Engineer: The target is a NUDIX domain-containing protein from an unclassified Mycoplasma, possibly just one domain of it. The site of interest spans a helical face, nearby loops and several strands.

Target sequence: MREYSAGAIIFKKFKKQTKVLLVKQINNVWVFPKGHLEAGETPLEAAYREILEETSLSNVSIDKKHFWETHYNLFNGNHKSVRFYLARTNTTEIPKKQNAELQKLGWFPIKRAMNILTNNETKQFLKEAFKKYNNINKA

The starting binder, an 83-residue minibinder: DDDDYEEFEDEEEKKKRKKKSSSSSSKERQMSKMYNFIKQLASQGGISKATIEKLYKIARRRFGLTEDEFLKLYKLAKKEEKR

In silico complex, binder last:
């Protein structure tokens, strides 16, 4: 059986530098915001909904053409797939944690995010996403 | 101010929000946010029935919107999609 989750790697420009949104799960692990697809949802729909639901951010632009996927086996023998879309925002909304599964969330400078993320594949996704973000940001 | 993460809410931003907040104005802002979110999602090729149901729950729980208010916003966003 396959389980699917979708979320996004969300960048925002601040005065001094670009930052990425991370969420801290109850298990003390920092990750990108994501959650399970509901029956009948597409990954893109789930990514938008999970961002809104977990972080309260409603004004986020997801780039449906650029994403990263990880695949692994769960302890119960099911296969898990997670898709992270490239996203950006210029919102003035303040992100708020919205459920008991999260401890906190925040905007991190990229260098700091690379240190606080512990999974190597997640770090690689951040590197690649930030490179892509910079390439399509012609301002 | 450029530490490991930007603070979730600082005193000055909290203060600005409280000063600007009024029941009516806050509700209109939440409806506008939800409307724009629905439009943004619909522009991606439509919204599945399952996603609409979840959005209604979020609208009620997080945005303080009634069912009638949500349906009004959804109908408006659906009307624009057909154009």
């Amino acid at each position: 059986m396959r389980e699917y989750s979708a979320g996004a790697i969300i960048f925002k420009k601040f005065k001094k530098q670009t930052k990425v949104l991370l969420v801290k799960q109850i298990n003390n692990v920092w990750v990108f915001p994501k959650g399970h697809l509901e029956a009948g949802e597409t990954p893109l729909e789930a990514a938008y909904r999970e961002i809104l639901e977990e972080t309260s951010l409603s004004n986020v632009s997801i780039d449906k053409k650029h994403f990263w996927e990880t695949h692994y086996n769960l302890f119960n023998g099911n296969h898990k797939s997670v898709r992270f879309y490239l996203a950006r925002t210029n919102t003035t909304e303040i992100p708020k944690k919205q459920n008991a599964e999260l401890q906190k969330l925040g905007w991190f400078p990229i260098k700091r995010a690379m240190n606080i993320l512990t999974n190597n594949e997640t770090k690689q996704f951040l590197k690649e996403a930030f490179k892509k973000y910079n390439n399509i940001n012609k301002a | 101010d450029d530490d490991d993460y930007e603070e979730f809410e600082d005193e000055e931003e909290k203060k600005k929000r409280k000063k600007k907040s009024s029941s009516s104005s806050s509700k209109e802002r939440q409806m506008s946010k939800m409307y724009n979110f629905i439009k943004q999602l619909a522009s991606q090729g439509g919204i599945s029935k399952a996603t609409i149901e979840k959005l209604y729950k979020i609208a009620r729980r997080r945005f303080g919107l009634t069912e009638d208010e949500f349906l009004k916003l959804y109908k408006l966003a659906k009307k624009e999609e057909k154009r």

Analyst: Every structure and binding outcome here is computed, not measured.

Engineer: With the start as the running best, what does K19R do in the binder's first helix?

Analyst: The start has no reliable placement on the target, so neither its Lys19 nor any other residue has known contacts. The mutation is predicted to be neutral. Arginine keeps the positive charge, and the pose stays uncertain.

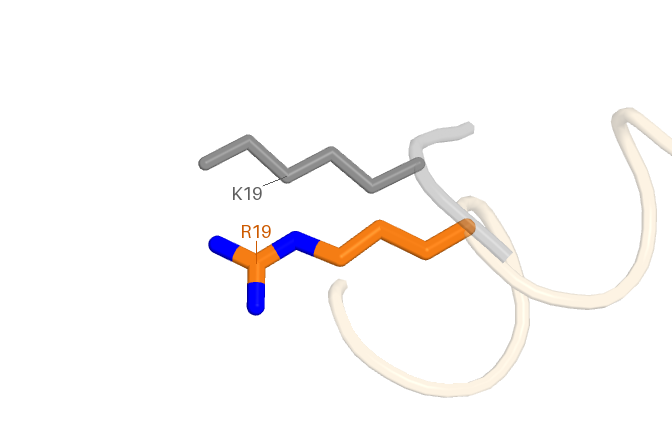
K19R with no target residue close enough to draw; close-ups show old side chains in gray, new ones in orange and target residues in blue. These views use one predicted model apiece and draw its polar contacts as dashes; the text follows the consensus of the predictions, so the two can differ.

Engineer: How about E6K and S48T in loops, with Q40Y and Q44K in the second helix?

Analyst: From those unplaced positions, predicted affinity falls. The variant adds positive charge and an aromatic ring, but no dependable pose emerges to explain the loss.

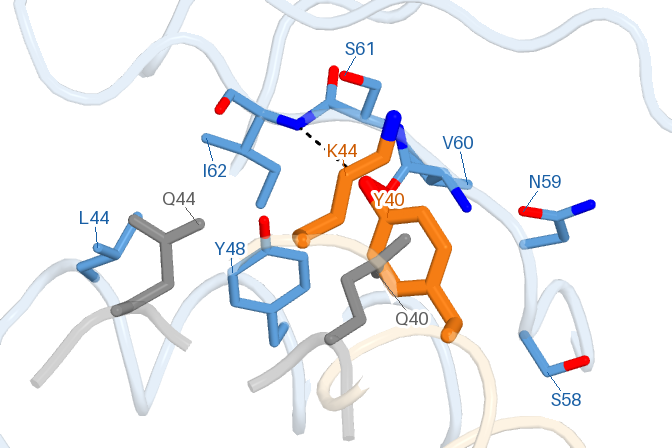
Q40Y and Q44K, with target residues including Leu44, Tyr48, Ser58 and Asn59.

Engineer: And I38F, also in the second helix?

Analyst: Ile38 has no established partner, and predicted affinity holds steady. A larger hydrophobic side chain here does not settle the docking.

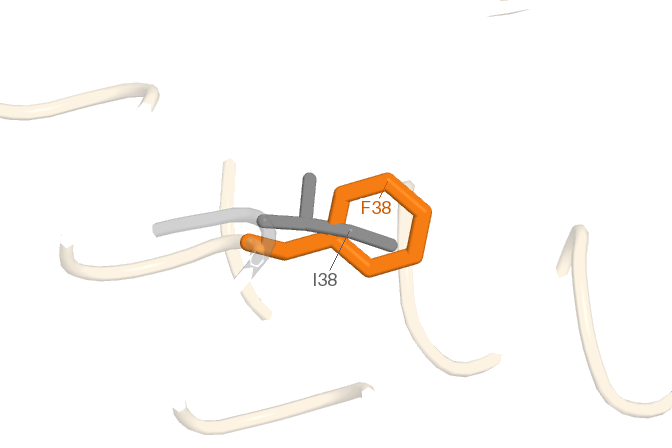
I38F, with no target residue near enough to show.

Engineer: What about E6I alone?

Analyst: Glu6 lies in the acidic opening loop, its contacts unknown. The predicted effect is neutral. Trading its charge for a branched hydrocarbon leaves the placement unresolved.

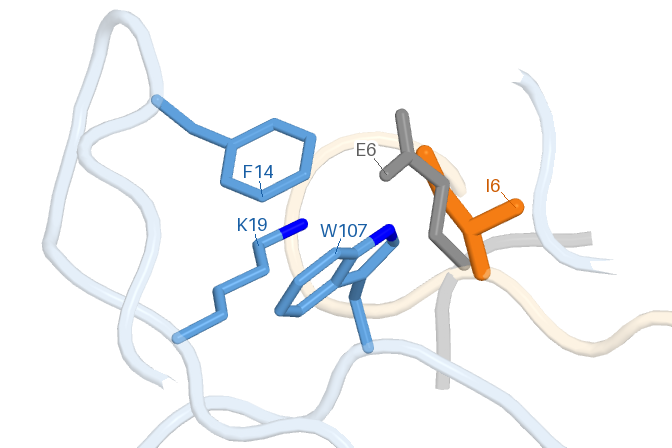
E6I, with target Phe14, Lys19 and Trp107.

Engineer: Suppose Y5Q in that loop joins F37L in the second helix and K54Y and L55F in the third.

Analyst: The original residues have no defined contacts, and the combination is predicted to be deleterious. It moves aromatic bulk around without yielding a credible pose, and no single mutation can be blamed.

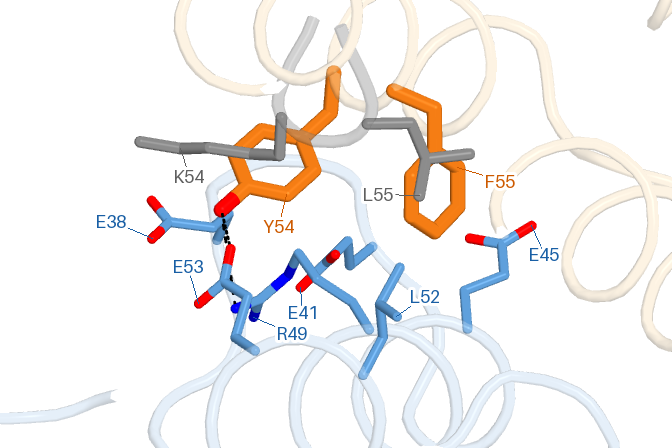
K54Y and L55F, with target residues including Glu38, Glu41, Glu45 and Arg49.

Engineer: What comes of E6W, Q40V, L41K and I58M?

Analyst: These span the opening loop and the second and third helices, all without known partners. Predicted affinity falls, and docking remains doubtful. A charge replacing binder Leu41 might cost hydrophobic packing, but that mutation is not isolated.

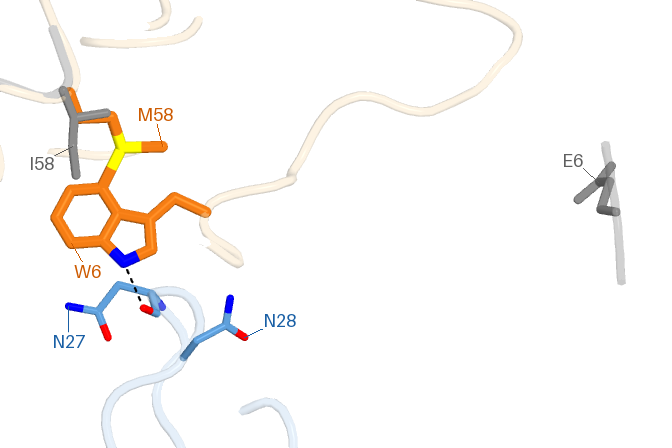
E6W and I58M, with target Asn27 and Asn28 and the old binder laid onto the new pose.

Engineer: Take the loop mutations D4S and G46W with Q40E and L41Q.

Analyst: I cannot assign contacts to the old residues. The predicted effect is negative, with no trustworthy pose. Leu41 again turns polar, and losing glycine could strain a turn, though both explanations are guesses.

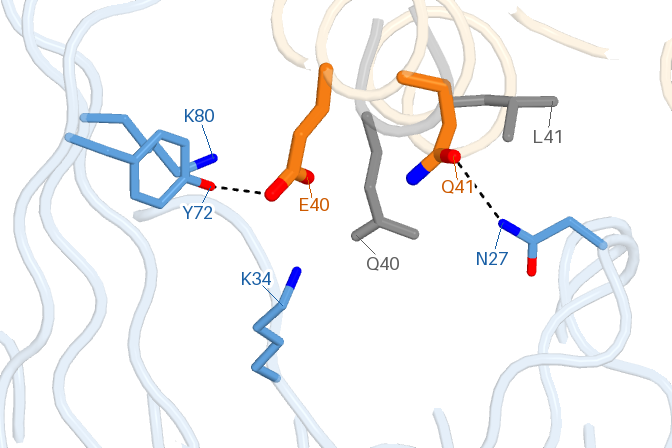
Q40E and L41Q, with target Asn27, Lys34, Tyr72 and Lys80 and the old binder overlaid on the new pose.

Engineer: How do D2E and D4I at the tip fare with the helix mutations R17A and R62K?

Analyst: Neither the aspartates nor the arginines have settled partners. Predicted affinity is about unchanged. Two swaps preserve charge and two remove it, and the binder is still unplaced.

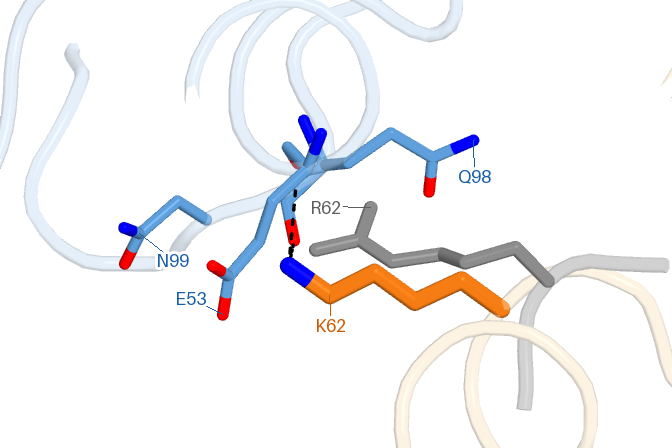
R62K, with target Glu53, Gln98 and Asn99.

Engineer: What about R17H, Q40A, A50G and R61E, spread over the three helices?

Analyst: Their starting contacts are unknown, and the set is predicted to be deleterious. No firm pose appears. Glycine may loosen the third helix, or the charge reversal may be unfavorable.

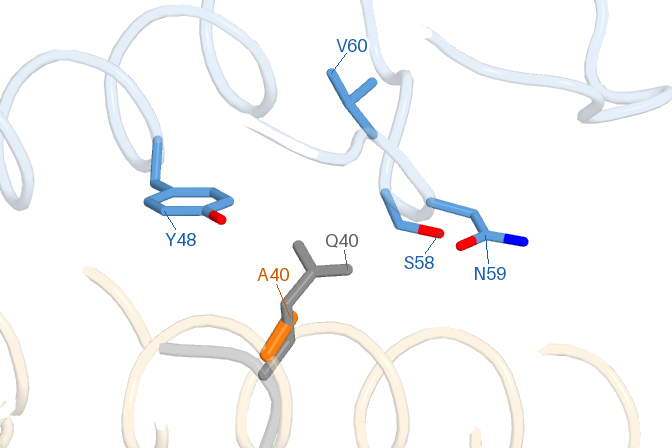
Q40A, with target Tyr48, Ser58, Asn59 and Val60.

Engineer: Does D4Y alone matter?

Analyst: Asp4 has no identified contact, and tyrosine there is predicted to be neutral. The ring gives the opening loop no convincing anchor.

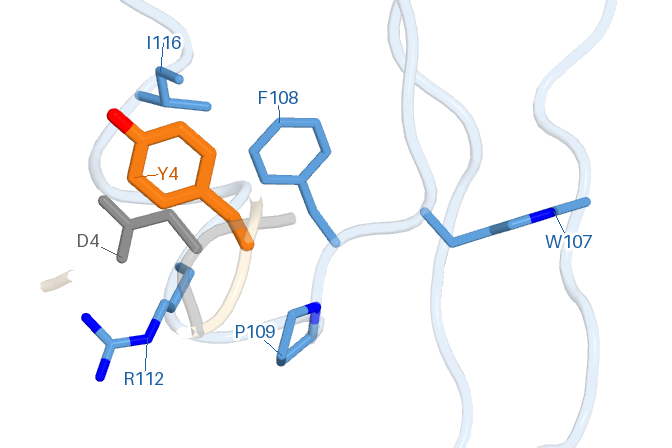
D4Y, with target residues including Trp107, Phe108 and Arg112.

Engineer: And reversing a charge with E6R?

Analyst: Glu6 is still without a known partner, and predicted affinity stays level. The pose remains unclear. As with isoleucine, this suggests its charge matters little in the starting design.

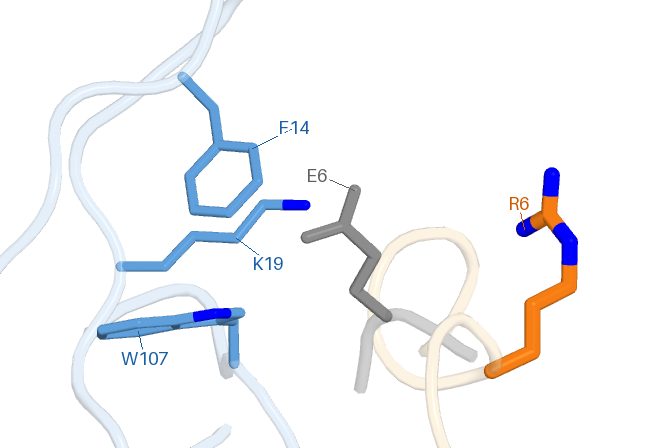
E6R, with target Phe14, Lys19 and Trp107.

Engineer: Consider E6Y with K33H in the second helix and I58M and R62Q in the third.

Analyst: No contacts are established for the residues replaced. Predicted affinity falls. The variant sheds basic side chains, but without a secure pose the cause is open.

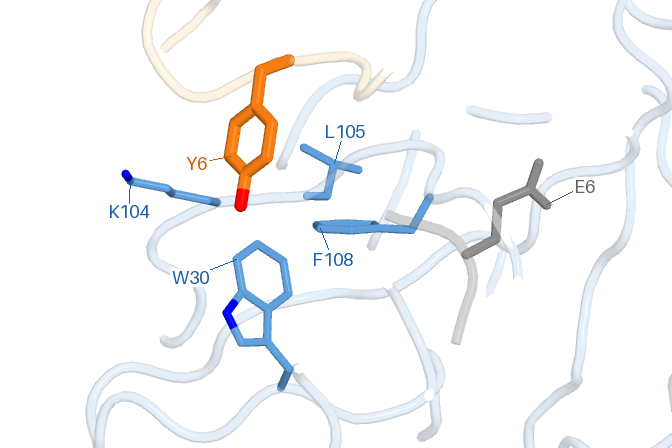
E6Y, with target Trp30, Lys104, Leu105 and Phe108 and the old binder superposed on the new pose.

Engineer: What does S48D do, just before the third helix?

Analyst: The partners of Ser48 are undetermined, and the predicted effect is neutral. Docking is still ambiguous. Both serine and aspartate can cap a helix's start, which may explain the tolerance.

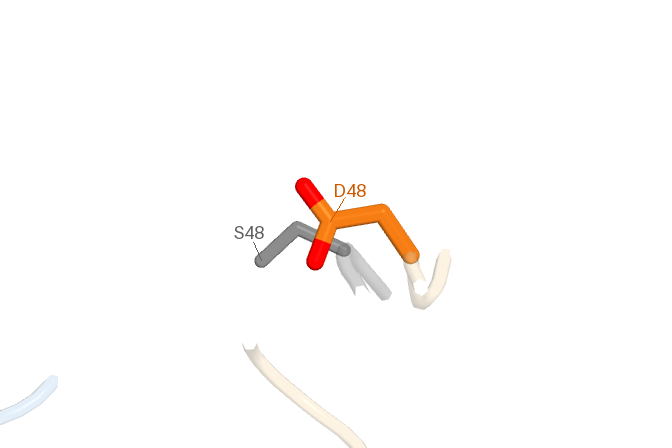
S48D, with the old binder laid onto the new pose and no target residue within drawing range.

Engineer: And A50N, early in that helix?

Analyst: Ala50 has no assigned contact. Asparagine is predicted to be deleterious, with no reliable pose to show why. Like the earlier glycine, it favors helices less than alanine does, so the cost may be structural.

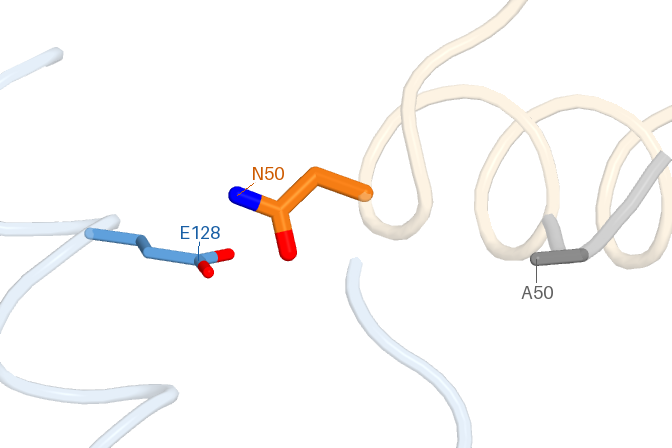
A50N, with target Glu128 and the old binder overlaid on the new pose.

Engineer: What happens with D3N and Y5V in the opening loop, plus Q40N and R62Q in the helices?

Analyst: The old residues have no dependable contacts. Predicted affinity rises sharply, and this variant becomes the running best, with all four mutations carried forward.

The binder now has a defined pose. Its Gln62 hydrogen-bonds to the backbone of target Leu52 and rests against Glu53 and Gln98. Binder Asn40 grazes target Tyr48, Ser58 and Asn59, while binder Val5 brushes the strand from Leu105 to Phe108. Asn3 makes no lasting contact.

Shorter side chains may let the surfaces fit closer, with glutamine's amide suiting an exposed backbone group. But R62Q also appears in an earlier losing combination, and no mutation here earns the credit alone.

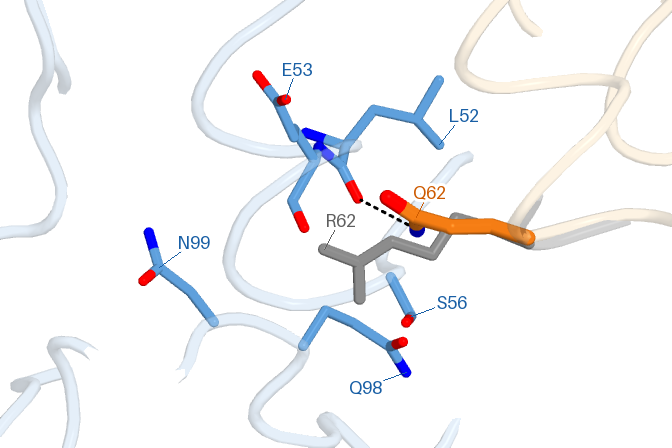
R62Q, with target residues including Leu52, Glu53, Ser56 and Gln98.

Engineer: On that running best, what does K54L do in the third helix?

Analyst: Binder Lys54 lies against target Glu38 and Arg49 and forms a salt bridge with Glu38. The predicted effect of leucine is positive, and the mutation is kept.

The salt bridge goes, but Leu54 still contacts Glu38 and Arg49 and adds target Glu41. Elsewhere, binder Lys33 gains a hydrogen bond to the backbone of target Ser56. Leucine probably covers the hydrocarbon stems of these charged residues while removing a positive charge beside Arg49, outweighing an exposed salt bridge. The earlier tyrosine came with other mutations and no clear pose, so it says little about size here.

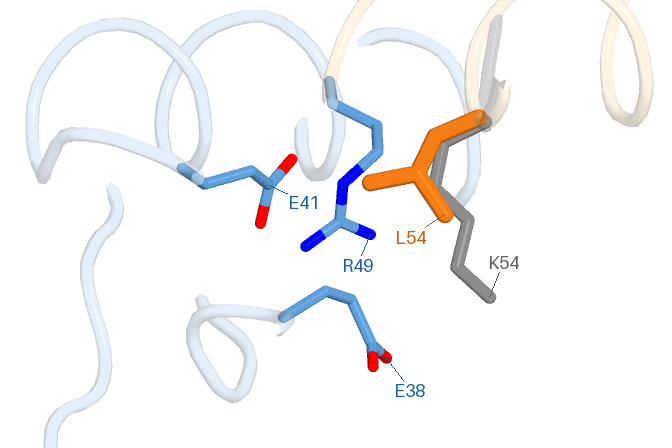
K54L, with target Glu38, Glu41 and Arg49.

Engineer: Which design is best overall?

Analyst: The one carrying D3N, Y5V, Q40N, K54L and R62Q. Its predicted affinity is far above the start's, and its modelled interface is confident.

Final sequence: DDNDVEEFEDEEEKKKRKKKSSSSSSKERQMSKMYNFIKNLASQGGISKATIELLYKIARRQFGLTEDEFLKLYKLAKKEEKR

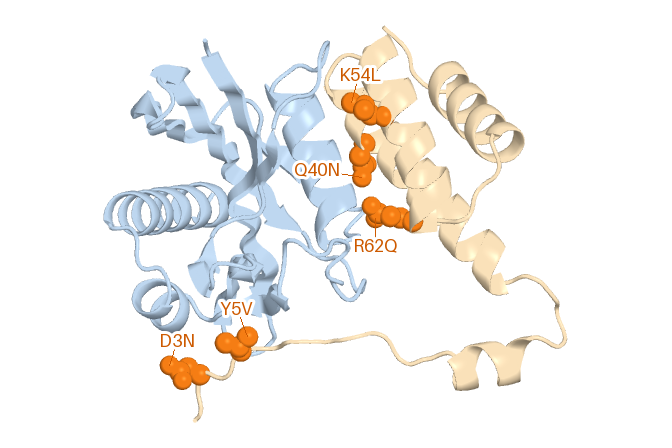
The whole final complex, with the target pale blue, the binder pale orange and side chains differing from the start as orange spheres.

Engineer: So what does this target want from a binder?

Analyst: The predictions favor hydrophobic side chains along the target helix from Glu45 to Glu53. Binder Phe37 and Leu41 cover Tyr48, while Phe37, Ile58 and Phe63 meet Leu52. Binder Leu54 lies across Glu38, Glu41 and Arg49, and is the only gain traced to a single mutation.

Polar partners surround that patch. Among binder amides, Asn40 hydrogen-bonds to target Asn59, Gln44 to Tyr48 and the Ile62 backbone, and Gln62 to the Leu52 backbone. Binder Ser48 and Thr51 hydrogen-bond to target Glu45, while binder Lys33 and Arg61 form salt bridges with Glu93 and Glu53, respectively.

The opening loop adds a second foothold. Binder Val5 sits on target Phe108, and Phe8 on Ile94. The backbones of binder Asp4 and Glu6 bond to target Lys19 and Trp107, respectively, so side-chain identity may matter less there.

The predictions argue against asparagine at binder position 50 and favor leucine over lysine at 54. Making Leu41 polar or reversing the charge of Arg61 also looks risky, though that evidence comes only from combined mutations with uncertain poses.